# Side-chain changes in a minibinder against a Methylobacterium response regulator

The target was a response regulator from Methylobacterium.

Target sequence: MEPSSPITTYRCICESVSHPEPCALVVDDDGLIRMDAMDILQDAGFRTFEASDGDKAMTLLAREHAVIVLLFTDVQMPGTRNGFAVARETASRWPHIAIVVASGHVRPEPGEMPEVARFIGKPFTSDMVHDHLRDILPDGRKPAPLRNREQAGSAP

Starting binder sequence: MSKAEIVALVRSVANRRFRVVKKKVNLPYDENGRTIFTPDSREYFARLARRIIIALGEEYGFDPGVFDERLFQRLLDELLEALAN

Here is the predicted structure of the unmutated complex.
Amino acid sequence: MEPSSPITTYRCICESVSHPEPCALVVDDDGLIRMDAMDILQDAGFRTFEASDGDKAMTLLAREHAVIVLLFTDVQMPGTRNGFAVARETASRWPHIAIVVASGHVRPEPGEMPEVARFIGKPFTSDMVHDHLRDILPDGRKPAPLRNREQAGSAP
Amino acid sequence: MSKAEIVALVRSVANRRFRVVKKKVNLPYDENGRTIFTPDSREYFARLARRIIIALGEEYGFDPGVFDERLFQRLLDELLEALAN
Repeated sequence: MEPSSPITTYRCICESVSHPEPCALVVDDDGLIRMDAMDILQDAGFRTFEASDGDKAMTLLAREHAVIVLLFTDVQMPGTRNGFAVARETASRWPHIAIVVASGHVRPEPGEMPEVARFIGKPFTSDMVHDHLRDILPDGRKPAPLRNREQAGSAP
Repeated sequence: MSKAEIVALVRSVANRRFRVVKKKVNLPYDENGRTIFTPDSREYFARLARRIIIALGEEYGFDPGVFDERLFQRLLDELLEALAN
């Protein structure tokens, strides 16, 4: 029985609410590269948050972790936390968040990033990013464009 | 601003920004040390150039549509040729 007191009467929300657009956090100290990654994720159906360094990323994650399903982070950033540190802390504190670490030159040493995190090289294409996301996100956390059985990134 | 001034502004800003981006991405080199741009890496820099044009249009009050496809591709060719060295 739904409580009869609220001004708002909730309908059955299972299907309409169970698929809100997922949120991703993009972390990169270069604004141009950061915005490019945000565009790619928005095209995939994510809403996006952004941070310009690892410390700001952790502050935002502490506040918004419940709605964030993906961390997309650069490695080499100024401040006290590089992208590997952000990835490790995120995996430890919020294991529901999928993690992609992107770098042009730095590759992780064994143990340097969480085993659940995925590495992608820079520069990346939209297809490379989308394919990695299909691999690492469960269907319940994928935005609709990524849940299609067709290979959207390879469609002619 | 005239069209020529707009193009010169965009070229100047994009040249500087692309050199910063180049340091953060992995691009192959030929035997002479020149950067090789593949269709994929060209597309990467094309996306960045379009974003620069939009941002500068907002800041300086010009229409990004000044860059039709032919002008844009010529600008991108020039930027990548400069970046290859």

All structures and effects on binding described here were predicted by computation, and none was measured experimentally.

## 1. Y44H

Y44H was predicted to destabilize the complex strongly relative to the starting design. Tyr44, in binder helix 2, had rested against target Pro123 and Phe124, whereas the histidine variant could not be placed reliably on the target. A smaller, more polar ring may have covered this nonpolar patch poorly. The starting sequence remained the working design.

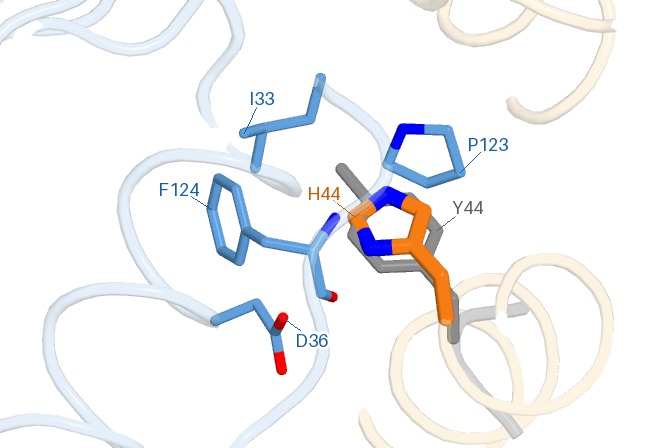
Y44H near target Ile33, Asp36, Pro123 and Phe124, with the old side chain in gray, the new one in orange and target residues in blue. Here and below, any dashes link polar atoms that lie close in one sampled model; the text goes by what most predictions agree on, which may be fewer bonds.

## 2. R47E/R51Y

The calculation strongly disfavored R47E/R51Y. In binder helix 2, Arg47 had formed a salt bridge with target Asp36 and a hydrogen bond to the target backbone at Phe124; Glu47 only grazed Asp36. Arg51 had lain against target Leu32 and Met35 and paired with Asp39, while Tyr51 contacted Met35, Asp36 and Asp39, hydrogen bonding to the last. Removing positive charge opposite an acidic helix probably hurt, although neither change was isolated.

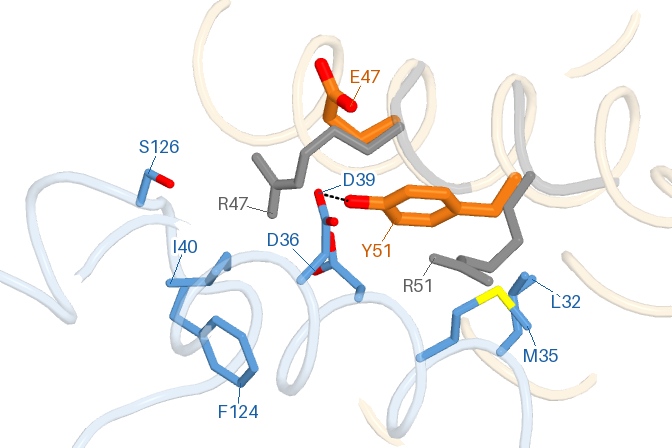
R47E/R51Y with target Leu32, Met35, Asp36, Asp39 and Phe124.

## 3. K24R

K24R, in binder helix 1, was predicted to destabilize the complex greatly. Lys24 had formed salt bridges with target Asp28, Asp29 and Asp74 and touched Asp30 and Ile33, close to the like charge of target Lys122. Arginine kept all of this except the Asp30 contact. So small a difference did not readily explain the result, though the broader guanidinium group may have fitted the acidic cluster less well.

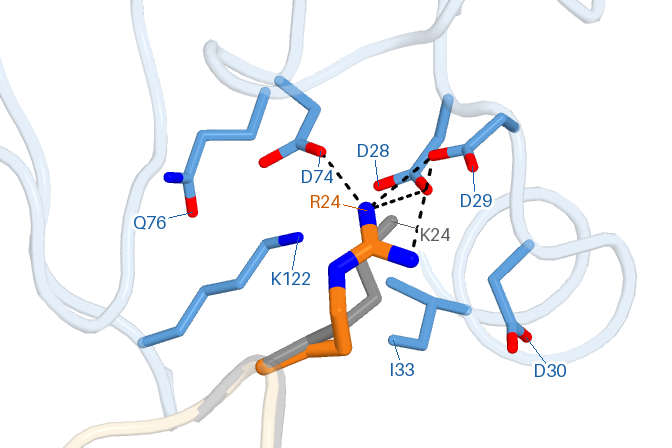
K24R among target Asp28, Asp29, Asp30, Ile33, Asp74 and Lys122.

## 4. V25A

V25A was heavily disfavored by the calculation. Val25, in the binder loop after helix 1, had contacted target Lys122 and made a backbone hydrogen bond to target His105. Alanine kept only the Lys122 contact. Binder Lys24 gained a main-chain hydrogen bond with target Gly104 but left Ile33, and binder Arg51 left target Leu32. The branched valine may therefore have helped to set the shape of the loop.

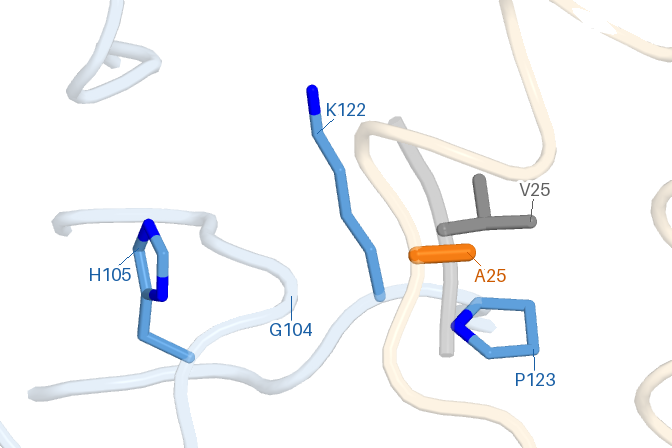
V25A beside target Gly104, His105, Lys122 and Pro123.

## 5. K23E/S41A

K23E/S41A was predicted to stabilize the complex and became the working design. Glu23, in binder helix 1, retained the backbone hydrogen bond that lysine had made to target His105. Ala41, in helix 2, brushed target Pro123 as serine had, and binder Glu43 gained a contact with target Thr125. The unchanged contacts at the two altered sites left the gain unexplained, and this variant alone could not assign it to either change.

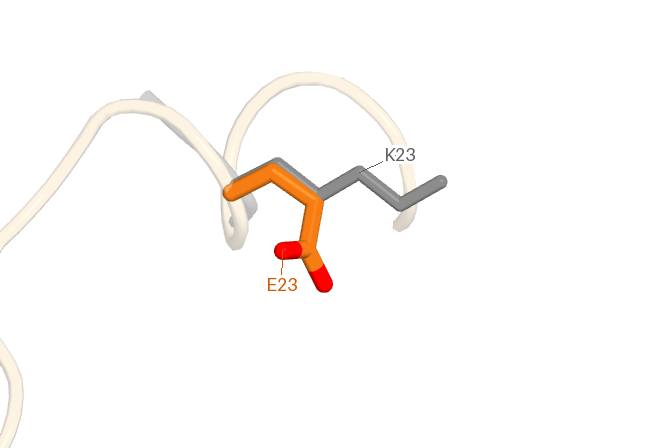
K23E, with no target residue near enough to be drawn.

## 6. L48I

Compared with the new working design, L48I was disfavored by the calculation. Leu48, in binder helix 2, had sat against target Leu32 and Asp36, and isoleucine reached both as well as Ile33. The added contact thus brought no predicted benefit. Isoleucine branches next to the backbone and generally suits helices less well than leucine, which may account for the loss.

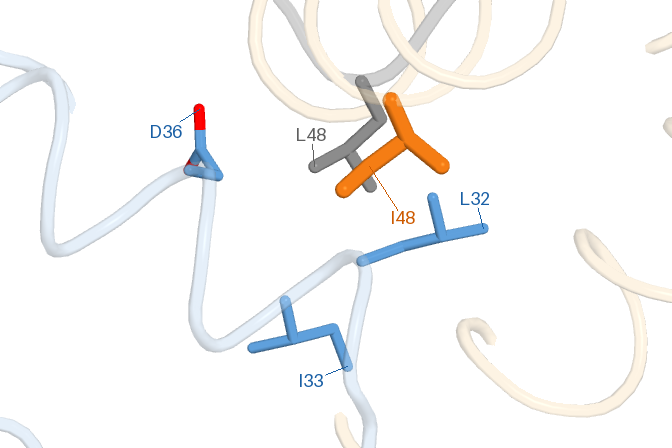
L48I facing target Leu32, Ile33 and Asp36.

## 7. K24Y

A large destabilization of the complex was predicted for K24Y. The lysine's salt bridges with target Asp28, Asp29 and Asp74 disappeared, along with its Ile33 contact. Tyrosine instead leaned on target Gln76 and formed a main-chain hydrogen bond with Gly104. Binder Arg47 gained target Ile40 but lost its bond to the Phe124 backbone, and binder Leu48 lost target Asp36. A neutral ring apparently could not replace a compact positive group among the carboxylates.

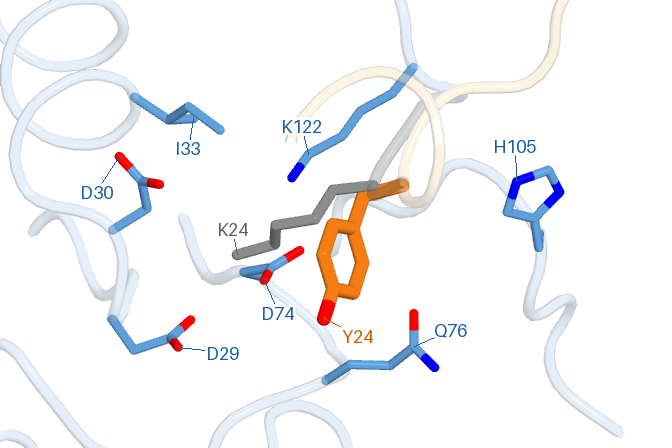
K24Y with target Asp29, Ile33, Asp74, Gln76 and Lys122.

## 8. L27W/D40G

The calculation strongly disfavored L27W/D40G. Leu27, in the binder loop, had contacted target Pro123, and Asp40, in binder helix 2, had contacted target Thr125. No dependable bound arrangement emerged for the variant. Tryptophan might have crowded the loop, or glycine might have loosened the helix, but the two effects could not be separated.

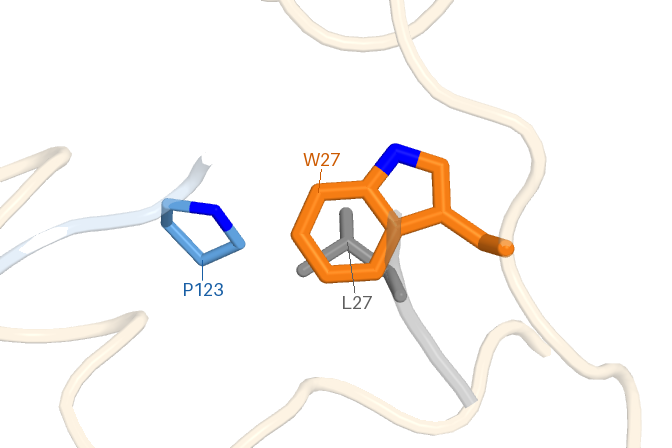
L27W beside target Pro123, with the variant superimposed on the earlier design's pose.

## 9. R47V

R47V was predicted to destabilize the complex severely. Arg47 had lain along target Asp36, formed a salt bridge with it and hydrogen bonded to the Phe124 backbone, whereas valine scarcely reached Asp36. New contacts of binder Val25 with target Pro123 and binder Arg51 with target Asp36 did not compensate. This single change suggested that arginine's reach, charge and hydrogen bonding mattered here, consistent with variant 2.

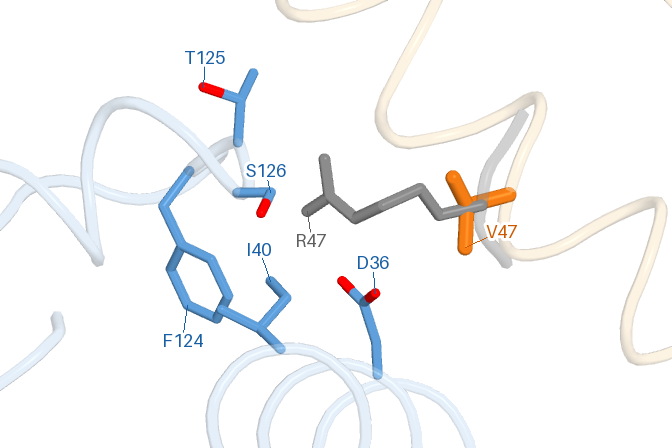
R47V opposite target Asp36, Ile40 and Phe124.

## 10. L27A/I52L

L27A/I52L was disfavored by the calculation. Shortening binder Leu27 removed its contact with target Pro123, while Leu52, in helix 2, met target Leu32 as isoleucine had. Elsewhere, binder Phe18 reached target Leu32, binder Ala41 settled against target Pro123, and binder Lys24 made a main-chain hydrogen bond with target Gly104. Binder Glu43 lost target Thr125. The missing leucine over the proline was a plausible cause, but I52L could also have contributed.

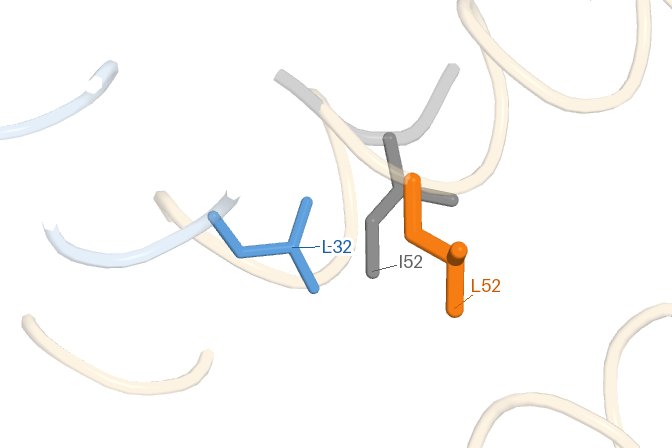
I52L next to target Leu32.

## 11. L48N

For L48N, the prediction was a strongly destabilized complex. The leucine's contacts with target Leu32 and Asp36 gave way to a marginal approach of asparagine to Ile33. Binder Arg51 exchanged its contact with target Leu32 for one with Asp36, and binder Val25 gained target Pro123. Together with the milder loss from isoleucine, this suggested that position 48 needed nonpolar bulk and was also sensitive to its shape.

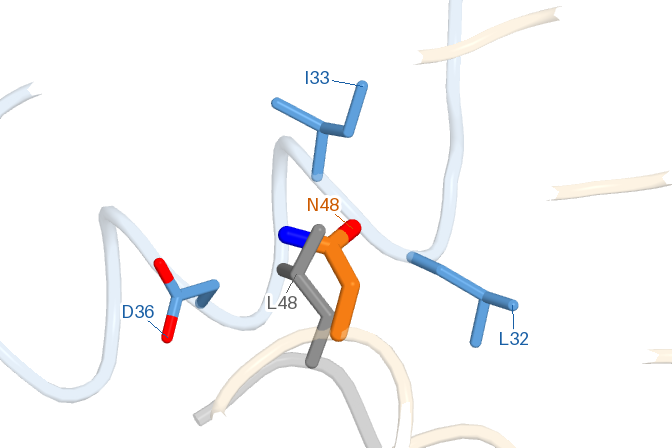
L48N with target Leu32, Ile33 and Asp36.

## 12. V20M/V25A

The calculation heavily disfavored V20M/V25A. Val20, in binder helix 1, had only skimmed target Asp30, and methionine made no lasting target contact. Ala25 again kept target Lys122 but lost the backbone hydrogen bond to His105, while binder Lys24 again bonded to the main chain of target Gly104 and left Ile33. Because V25A alone had behaved similarly, it probably sufficed to explain the loss, leaving the effect of V20M unknown.

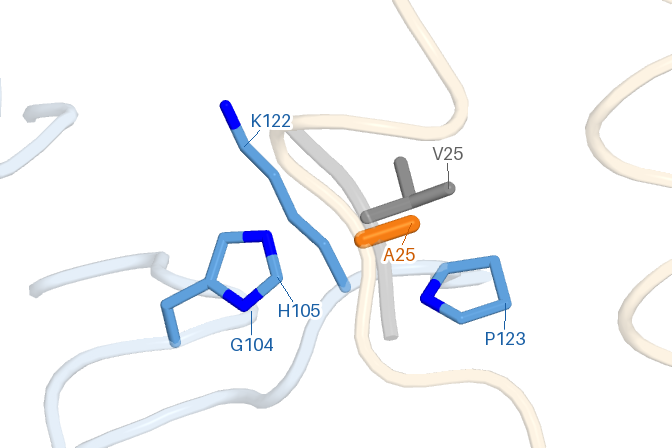
V25A near target Gly104, His105, Lys122 and Pro123.

## 13. A55N

A55N was favored by the calculation and joined K23E/S41A in the working design. Ala55, in binder helix 2, had made no persistent contact with the target, and asparagine came just within reach of target Met35. A polar side chain may have suited this position at the rim of the interface, but so faint a contact did not explain the gain.

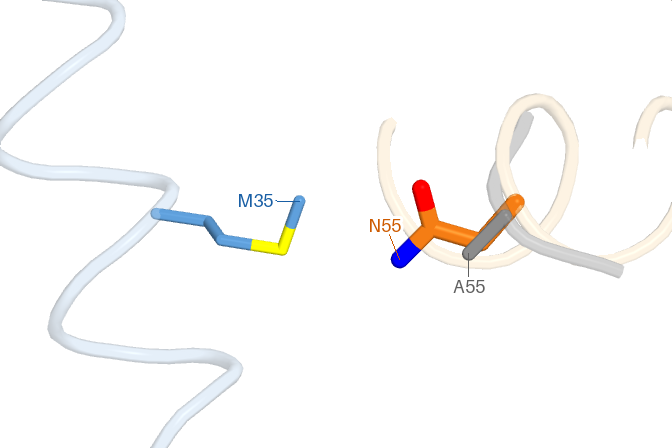
A55N beside target Met35.

## 14. R17V/R47K

R17V/R47K was predicted to destabilize the complex greatly relative to the updated working design. Arg17, in binder helix 1, had paired with target Asp30 and lain against Leu32, while binder Arg47 had linked target Asp36 to the Phe124 backbone. The variant's position on the target was uncertain. Valine cannot form a salt bridge, and lysine offers less reach and fewer hydrogen bond donors than arginine, so either change could have been responsible.

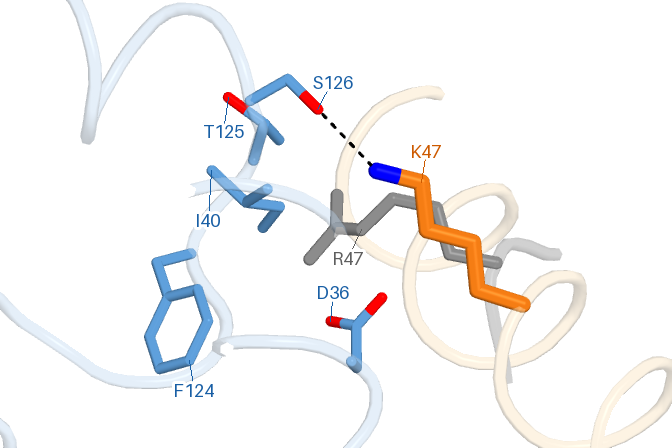
R47K with target Asp36, Ile40 and Phe124.

## 15. K24Y/N26E

K24Y/N26E was strongly disfavored by the calculation. In this working design, Lys24 had formed a salt bridge with target Asp29 and touched Ile33; tyrosine again turned to target Gln76. In the binder loop, Glu26 preserved the main-chain hydrogen bond with target Lys122 but lost the asparagine's contact with Gly104. Binder Leu48 gained target Ile33. The earlier K24Y result pointed to the lost lysine as a likely cause, without clearing N26E.

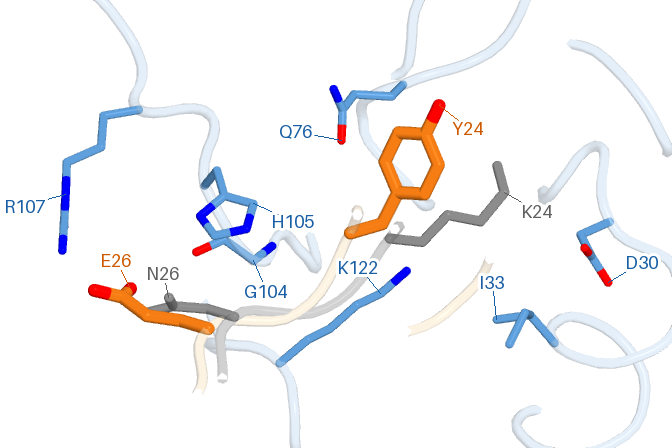
K24Y/N26E among target Ile33, Gln76, Gly104, His105 and Lys122.

## 16. V25D

A severe destabilization of the complex was predicted for V25D. Valine had rested against target Lys122, with its backbone bonded to target His105, but the aspartate variant yielded no trustworthy binding geometry. Although a carboxylate might have paired with that lysine, both this result and V25A suggested that the position needed a nonpolar side chain larger than alanine.

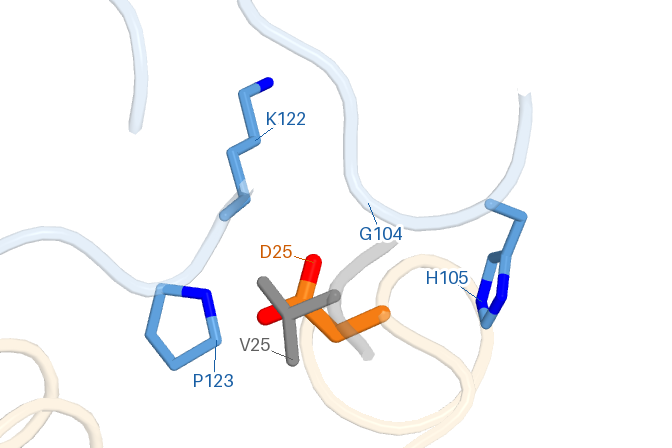
V25D near target Gly104, His105, Lys122 and Pro123, with the variant overlaid on the earlier design's pose.

## 17. L48H/R51S

The calculation disfavored L48H/R51S by a wide margin. His48 kept the leucine's contacts with target Leu32 and Asp36 and added Ile33. Ser51 hardly reached target Asp39, giving up the arginine's salt bridge there and its contacts with Leu32 and Met35. Binder Val25 gained target Pro123, and binder Glu43 lost a hydrogen bond to the backbone of target Ser126. Both the added polarity at position 48 and the shortening at position 51 may have contributed.

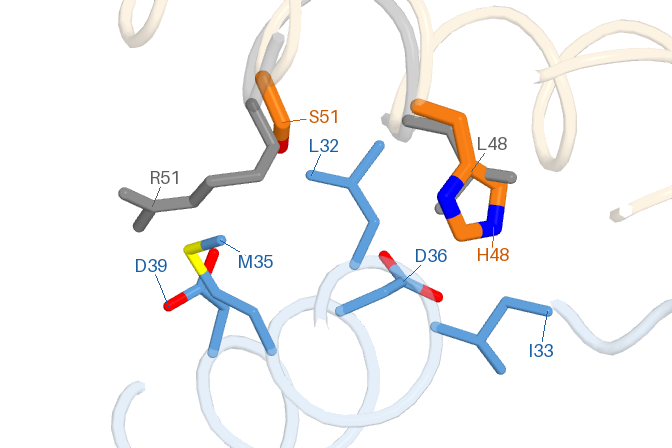
L48H/R51S facing target Leu32, Ile33, Met35, Asp36 and Asp39.

## 18. A41S

A41S, which restored the starting residue, was predicted to leave the stability of the complex essentially unchanged. Ala41 had by now settled against target Pro123, and serine only brushed it, so that contact appeared to matter little. By inference, K23E was the likelier source of the gain in variant 5, although this reversal was made with Asn55 present. The working design kept alanine.

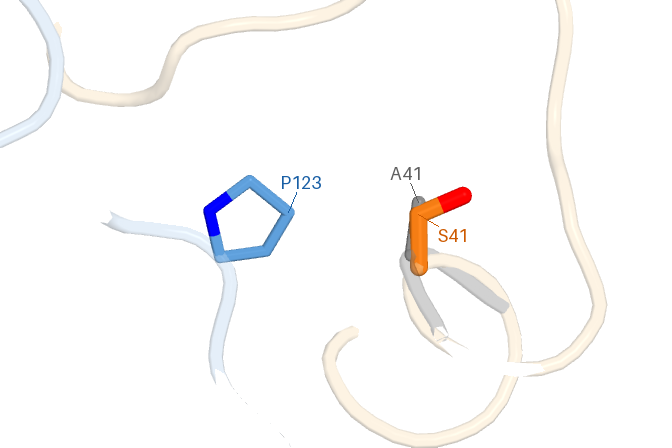
A41S next to target Pro123.

## Final design and target preferences

The best design carried K23E/S41A/A55N. The calculation favored it strongly over the starting design and modelled its interface with confidence.

Final binder sequence: MSKAEIVALVRSVANRRFRVVKEKVNLPYDENGRTIFTPDAREYFARLARRIIINLGEEYGFDPGVFDERLFQRLLDELLEALAN

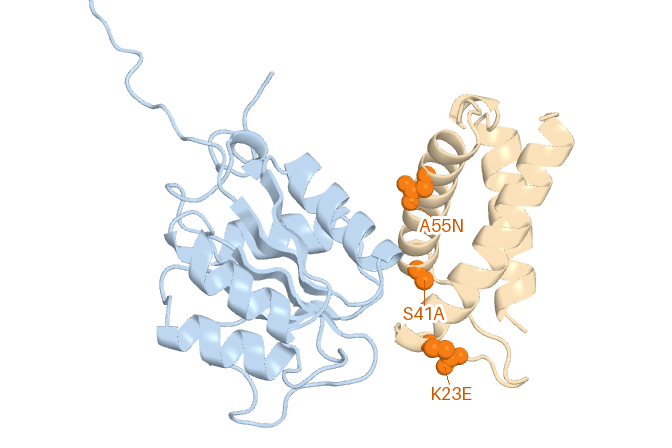
The whole final complex, with the target in pale blue, the binder in pale orange and side chains that differ from the start as orange spheres.

The predictions favored a binder that met this target's acidic residues with particular positive side chains. The clearest cases were binder Lys24 near target Asp29, where even arginine was disfavored, and binder Arg47 between target Asp36 and the Phe124 backbone. Binder Arg17 and Arg51, paired with target Asp30 and Asp39 respectively, also appeared worth keeping, although they were changed only in combination with other residues.

Among the nonpolar contacts, the predictions favored binder Tyr44 over target Pro123 and Phe124, binder Leu48 against target Leu32, and binder Val25 beside target Lys122, in a loop whose backbone bonded to the target. Support for binder Leu27 against target Pro123 was less direct.

The predicted gains came from positions whose side chains made little contact with the target, with glutamate at binder position 23, asparagine at 55, and either alanine or serine at 41. The changes to avoid, according to the calculation, were those that removed or reshaped the central positive charges, or that put smaller or more polar side chains at binder positions 25, 44 and 48.